Substitutions in a minibinder against nicotinamide-nucleotide adenylyltransferase

The target is nicotinamide-nucleotide adenylyltransferase from Pyrodictiaceae.

Target sequence: MYLTDILNFLAYSSSLDEGLSNLSNALFNVSKASLIKRLDNVNSSPSRGCSVASRCVYVGRFQPPHCGHLHVIKWALQYCDELIIVVGSAQESYTLKNPFTAGERLEMLRLALADEGLDISRFWLIPLQDIAMNSVWVRYLEVNLPKFNRAVSRNPLVVKLFRDYGYEVLIPPAYKREVCSGTRIRQLMLSNDSRWEKLVTPSVAEYIRHIGGVERIVLLAHGD

Starting binder sequence: MSEKESEEAADELYDLMFKHVNGEPEEEVLKEMKKVFEKYGIPVEDKKILLLLRYVKEEAEDQ

All structures and substitution effects described here come from computation, and none has been measured experimentally.

Step 1. Q: What happens when the starting binder takes Ala10 to Leu, Met17 to Leu and Glu59 to Lys?

A: The design ranks far worse, and the starting binder stays. Originally, Ala10 rests against target Tyr2 and Leu3, Met17 meets target Ile6, and Glu59 forms salt bridges with target Arg154 and Arg177. Lysine may be repelled by those arginines, and leucine may crowd position 10, but the variant has no reliable placement on the target and the causes cannot be separated.

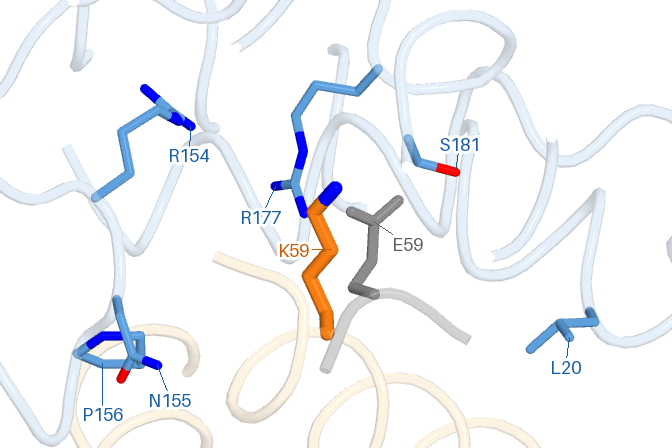
Binder Glu59 to Lys, with the old side chain gray, the new one orange, and target residues including Arg154 and Arg177 blue. Throughout, dashed lines are the polar contacts of just the one model drawn; only those that persist from model to model count as bonds in the text.

Step 2. Q: How do Lys48 to Val, Leu52 to Phe and Glu58 to Asp, all in the binder's third helix, affect the design?

A: They are predicted to be beneficial, and all three are carried forward in the best design so far. Val48 keeps the contact with target Leu10 but gives up lysine's hydrogen bond to the backbone of target Ser13. Phe52 retains target Phe9 and Leu10 and also reaches Ile6, while position 58 only grazes target Arg177 before and after. Elsewhere, binder Met17 switches from target Ile6 to Leu157, and binder Lys47 and Leu51 pick up target Leu20. The larger ring plausibly covers this hydrophobic surface better, although no substitution is tested alone.

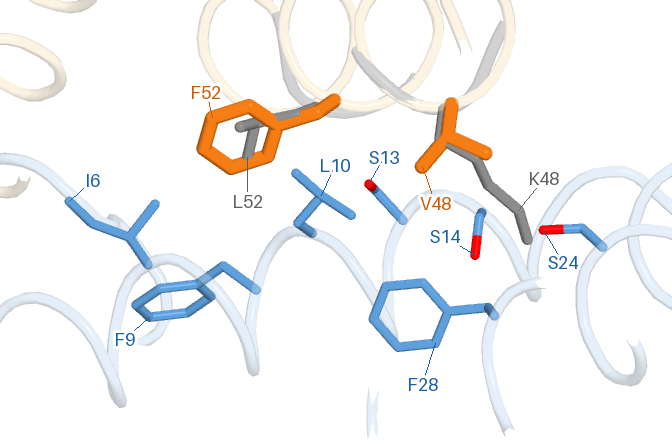
Binder Lys48 to Val and Leu52 to Phe near target Ile6, Phe9, Leu10 and Ser13, with the old binder overlaid on the new pose.

Step 3. Q: What follows from Leu13 to Tyr, Pro43 to Leu and Leu51 to Lys in the binder?

A: This combination ranks far worse than the best design so far and is dropped. Leu13 had contacted target Ile6 and Leu51 target Leu20, while the loop residue Pro43 had no lasting partner. No dependable complex emerges, perhaps because longer, more polar side chains fit these hydrophobic contacts poorly.

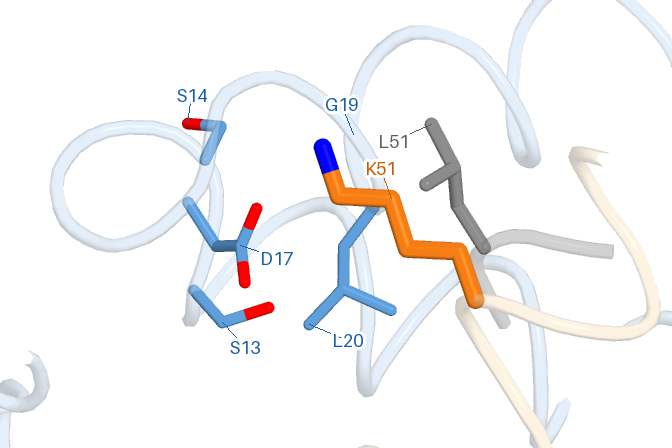
Binder Leu51 to Lys beside target Ser13, Ser14, Asp17 and Leu20.

Step 4. Q: What does Tyr55 to Glu do on its own in the binder's third helix?

A: It is predicted to be strongly deleterious, so tyrosine stays. Tyr55 lies against target Phe9, Tyr12, Ser13, Pro156 and Arg177 and hydrogen-bonds to target Arg154. Glutamate offers only a salt bridge to target Arg177, and binder Val44, Leu51 and Phe52 lose hydrophobic contacts. A charge pair apparently cannot replace a ring that packs between separate parts of the target.

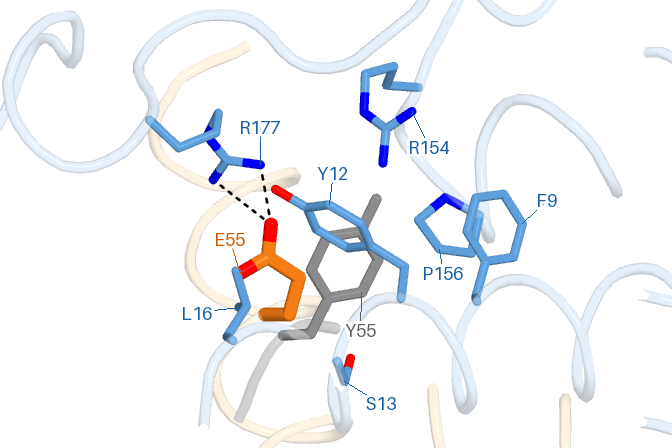
Binder Tyr55 to Glu among target Phe9, Tyr12, Arg154, Pro156 and Arg177.

Step 5. Q: How does the binder fare with Glu3 to Phe, Tyr55 to Trp and Glu59 to Tyr?

A: It ranks far worse, and none of these is kept. Glu3 had no steady target contact, so suspicion falls on the other positions, though the new contacts cannot be modelled with confidence. Tryptophan is bulkier than Tyr55 and lacks its hydroxyl, and a neutral Tyr59 cannot form salt bridges with target Arg154 and Arg177.

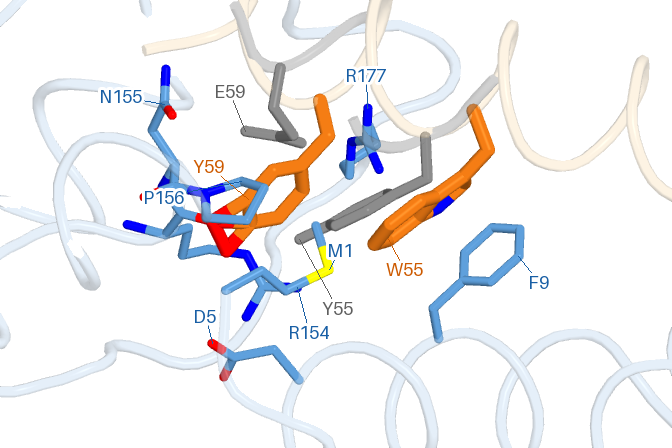
Binder Tyr55 to Trp and Glu59 to Tyr near target Phe9, Arg154, Pro156 and Arg177.

Step 6. Q: What is the effect of Tyr14 to Val in the binder's first helix?

A: The predicted effect is strongly deleterious, and the substitution is discarded. Tyr14 spans two regions of the target, Tyr2 and Ile6 on one side and Leu157 and Lys160 on the other. With valine the binder finds no clear position, probably because the short, branched side chain cannot bridge that gap.

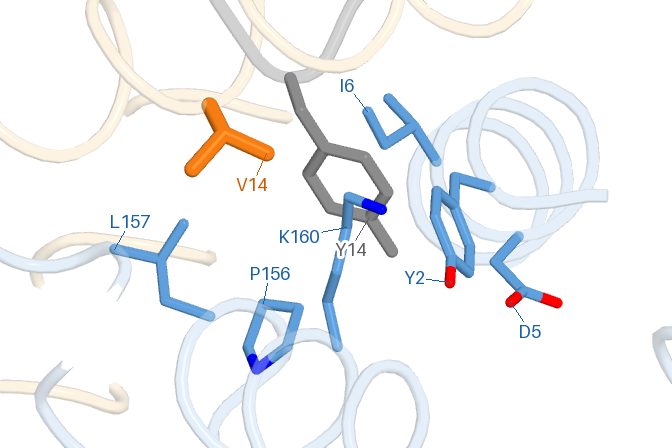
Binder Tyr14 to Val amid target Tyr2, Ile6, Leu157 and Lys160.

Step 7. Q: Where does a binder with Glu3 to Phe, Ile42 to Asp and Asp62 to Gln rank?

A: It ranks far worse and is set aside. In the best design so far, the loop residue Ile42 touches target Leu3, and Asp62 hydrogen-bonds to target Thr183 and the backbone of Gly182. A charge beside the leucine or a weaker acceptor at position 62 could each be costly, but the modelled complex is too uncertain to tell.

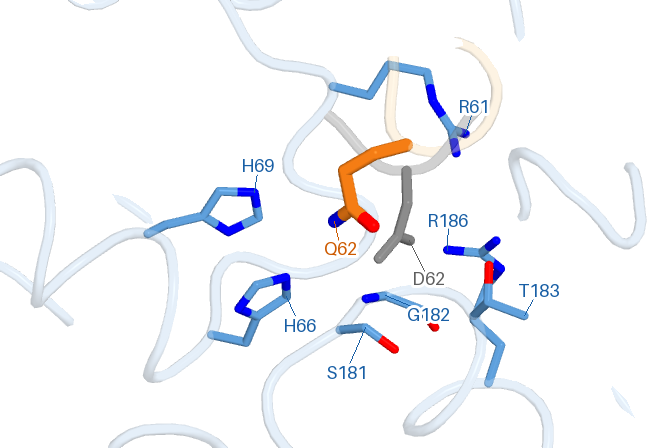
Binder Asp62 to Gln, superimposed on the earlier pose, near target Ser181, Gly182 and Thr183.

Step 8. Q: What comes of Glu3 to Ala, Ala9 to Thr and Glu61 to Tyr in the binder?

A: The set is predicted to be strongly deleterious and is not adopted. Position 3 still lacks a steady partner, and Thr9 still meets target Leu3. Tyr61 keeps a backbone hydrogen bond to target Arg61 and adds packing against Arg61 and Asp130. However, the binder shifts, gaining target Ala132 and Met133 while its Met1 and Ile42 leave target Leu3 and its Val44 leaves target Leu10. The new contacts seem not to repay those losses.

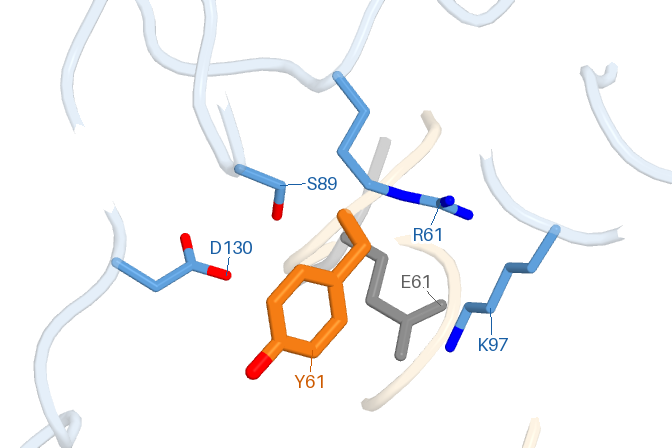
Binder Glu61 to Tyr near target Arg61, Lys97 and Asp130, with the old binder overlaid on the new pose.

Step 9. Q: How does the binder respond to Tyr14 to Phe, Ile42 to Glu and Glu45 to Ala?

A: The result ranks far worse, leaving the best design so far unchanged. Position 14 loses its hydroxyl, position 42 gains a charge where it met target Leu3, and position 45 loses most of the side chain that lay against target Leu27. With several changes and no trustworthy structure, this does not show that the hydroxyl itself is needed.

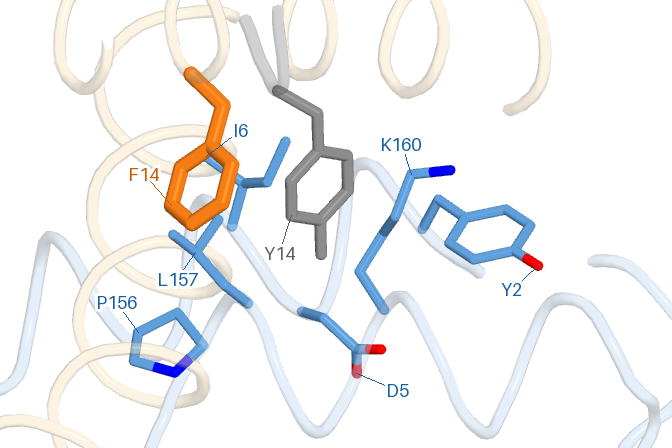
Binder Tyr14 to Phe, placed on the earlier pose, with target Tyr2, Asp5, Ile6 and Lys160.

Step 10. Q: What does Ala10 to Phe do in the binder's first helix?

A: It is predicted to be strongly deleterious, and alanine remains. Ala10 sits against target Tyr2 and Leu3, and with phenylalanine no convincing complex forms. The likely reason is a lack of room, which would also fit the leucine variant in step 1.

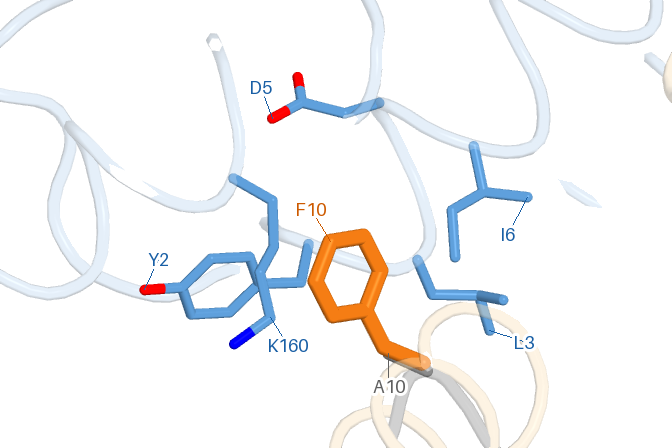
Binder Ala10 to Phe, placed on the earlier pose, beside target Tyr2, Leu3 and Ile6.

Step 11. Q: What results from Glu27 to Lys, Glu59 to Met and Asp62 to Glu in the binder?

A: Together they are predicted to be neutral, and they are not carried forward. Position 27 has no stable target contact either way. Met59 gives up the salt bridges but lies along target Arg154, Asn155, Pro156 and Arg177. Glu62 still hydrogen-bonds to target Gly182 and Thr183 and now reaches His66. The salt bridges thus appear replaceable, though gains and losses may be cancelling.

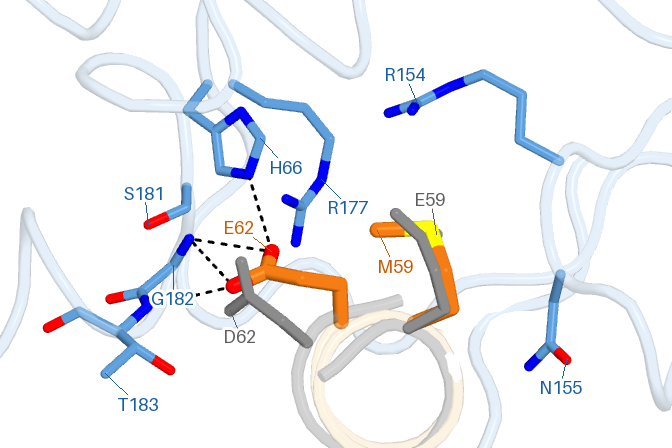
Binder Asp62 to Glu and Glu59 to Met with target His66, Arg154, Arg177, Gly182 and Thr183.

Step 12. Q: What is the effect of Ala60 to Gln in the binder's third helix?

A: The variant ranks better and becomes the best design so far. Alanine only brushes target Asn155, whereas glutamine is long enough to hydrogen-bond to it. Amide side chains can both donate and accept such bonds, and this pairing seems to outweigh the lost contact between binder Glu59 and target Pro156.

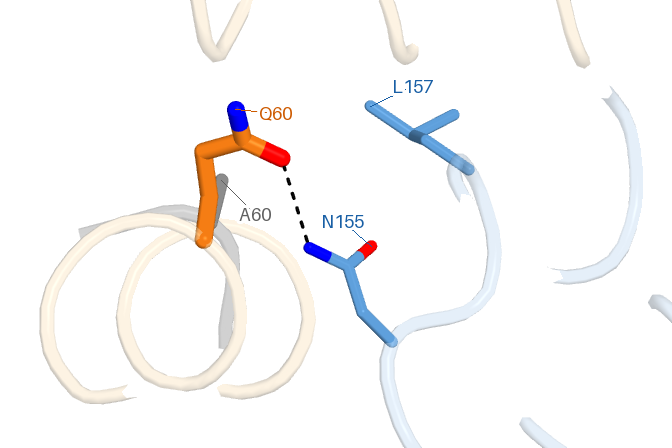
Binder Ala60 to Gln beside target Asn155 and Leu157.

Step 13. Q: How does Phe37 to Ile in the binder's second helix affect the design?

A: The design ranks far worse, so Phe37 is retained. The ring reaches target Leu10, but isoleucine makes no lasting target contact. The binder also moves, with its Met1 and Ala9 leaving target Leu3 and its Val44 leaving target Leu10, although its Phe52 gains target Leu20. Hydrophobicity without the ring's reach appears insufficient here.

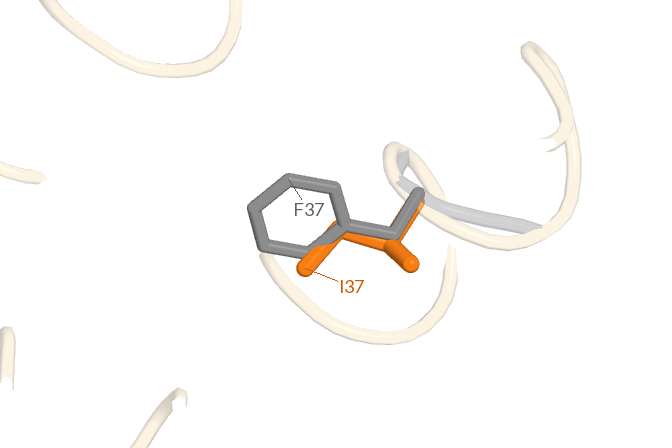
Binder Phe37 to Ile, with the old binder overlaid on the new pose and no target residue near enough to draw.

Step 14. Q: What happens with Tyr14 to Trp, Pro43 to Tyr and Leu51 to Tyr in the binder?

A: The prediction is strongly deleterious, and the set is dropped. In a shifted complex, Trp14 keeps target Leu157 and Lys160 but trades Tyr2 and Ile6 for Leu27, Phe28 and Pro156. Tyr51 only skims the target where leucine lay against its Asp17 and Leu20, and position 43 stays marginal. Binder Met1 and Ala9 lose target Leu3, suggesting that the added bulk disturbs the fit against the target's first helix.

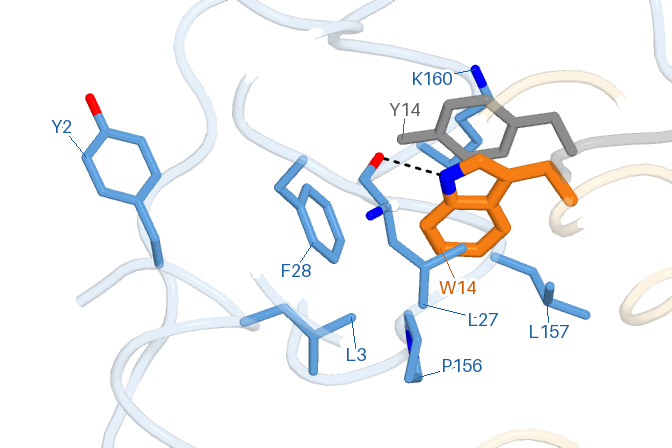
Binder Tyr14 to Trp with target Tyr2, Leu27, Phe28, Leu157 and Lys160.

Step 15. Q: How does a binder carrying Tyr14 to Arg, Val44 to Leu and Gln63 to Ser compare?

A: It ranks far worse and is not kept. A flexible, charged side chain replaces the bridging ring of Tyr14, a larger one replaces Val44 against target Leu10 and Phe28, and serine may be too short for the hydrogen bond from Gln63 to target Asn155. Any of these could contribute, and the variant's placement is unresolved.

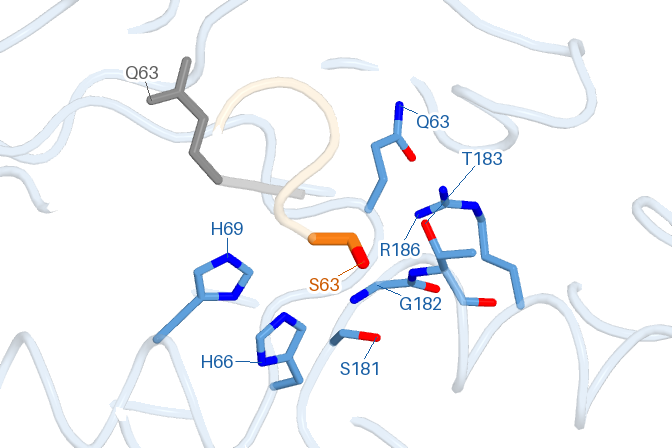
Binder Gln63 to Ser, superimposed on the earlier pose, near target His66, His69 and Thr183.

Step 16. Q: What does the binder substitution Glu59 to Lys do by itself?

A: It is predicted to be strongly deleterious, and glutamate stays. Glu59 pairs with target Arg154 and Arg177, whereas the lysine variant yields no reliable complex. Since uncharged methionine is tolerated in step 11, repulsion by the arginines is a likelier explanation than loss of the salt bridges alone.

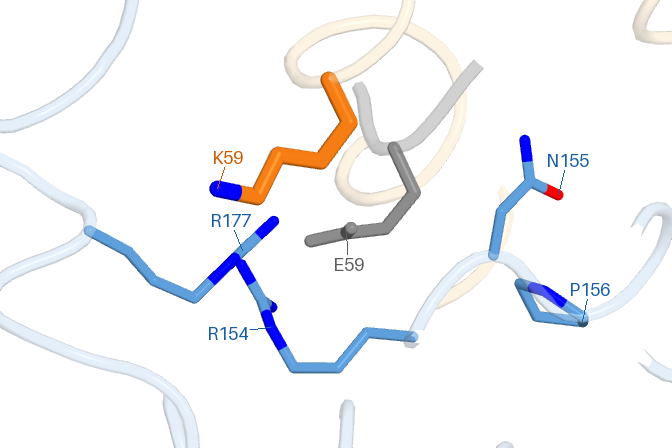
Binder Glu59 to Lys, placed on the earlier pose, beside target Arg154, Asn155, Pro156 and Arg177.

Step 17. Q: What follows from Tyr14 to Ala in the binder?

A: The variant ranks far worse and is discarded. A methyl group is unlikely to reach across target Tyr2, Ile6, Leu157 and Lys160 as the ring does, and the binder has no well-defined position. Alanine suits helices well, so lost packing explains both this result and the valine result better than a weakened helix does.

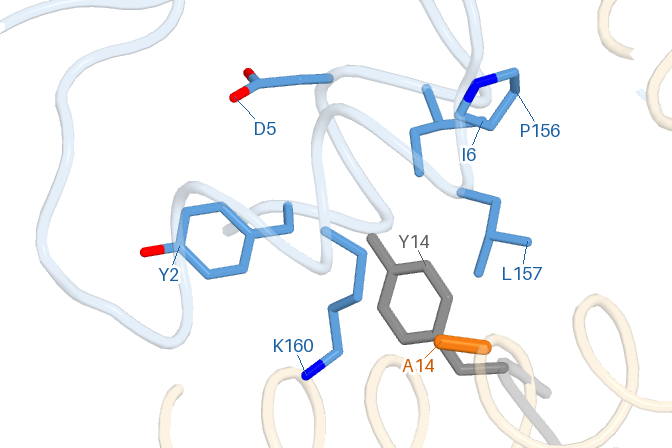
Binder Tyr14 to Ala, superimposed on the earlier pose, amid target Tyr2, Ile6, Leu157 and Lys160.

Step 18. Q: How do Val56 to Tyr, Gln60 to His and Glu61 to Trp in the binder's third helix fare?

A: They are predicted to be strongly deleterious and are not adopted. Beforehand, Val56 touches target Leu157, Gln60 hydrogen-bonds to target Asn155, and Glu61 forms a salt bridge with target Lys97. The rings may crowd this region, and tryptophan cannot keep the charge pair, but there is no dependable structure to confirm either idea.

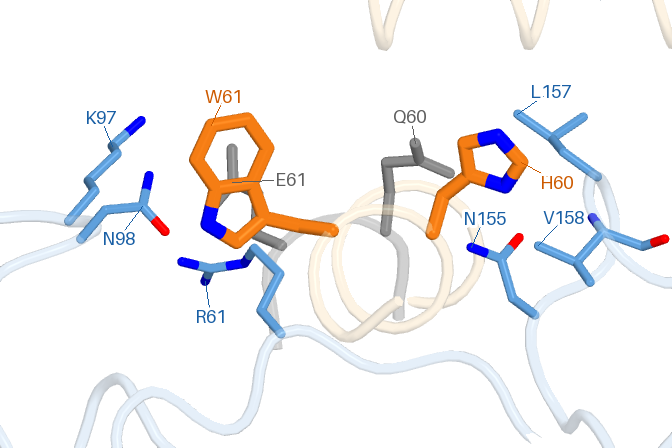
Binder Glu61 to Trp and Gln60 to His, placed on the earlier pose, near target Arg61, Lys97 and Asn155.

The best design overall comes from step 12. It carries Lys48 to Val, Leu52 to Phe, Glu58 to Asp and Ala60 to Gln, ranks better than the start, and has a confidently predicted interface.

Final binder sequence: MSEKESEEAADELYDLMFKHVNGEPEEEVLKEMKKVFEKYGIPVEDKVILLFLRYVKDEQEDQ

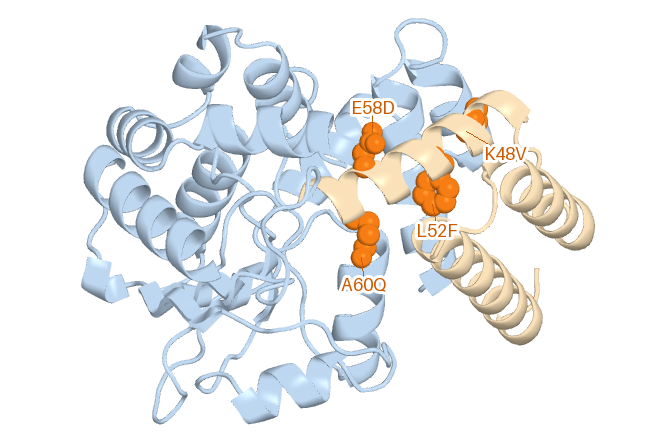
The final complex, with the target pale blue, the binder pale orange and the side chains that differ from the start as orange spheres.

The predictions favor a binder that covers the target's hydrophobic Leu3, Ile6, Phe9, Leu10 and Leu157 with closely fitting side chains. Single substitutions point most clearly to the binder's aromatic residues: Tyr14 and Tyr55, which each span separate parts of the target, and Phe37, which reaches target Leu10. Binder position 10 favors a small residue such as alanine. Val48 and Phe52 also suit this surface, though their support comes only as a group with Asp58.

At the binder's C-terminal end, the predictions favor polar partners. Gln60 improves the ranking by itself, apparently through its hydrogen bond to target Asn155, while binder Glu61, Asp62 and Gln63 engage target Lys97, Thr183 and Arg61, respectively. Facing target Arg154 and Arg177, position 59 accepts glutamate or, in one combination, methionine.

The predictions disfavor lysine at binder position 59, bulk at 10, and smaller nonaromatic residues at 14, 37 and 55. With less certainty, because these changes come only in combinations, they also disfavor acidic residues at 42, replacing Leu51 with lysine or tyrosine, and large rings at 61.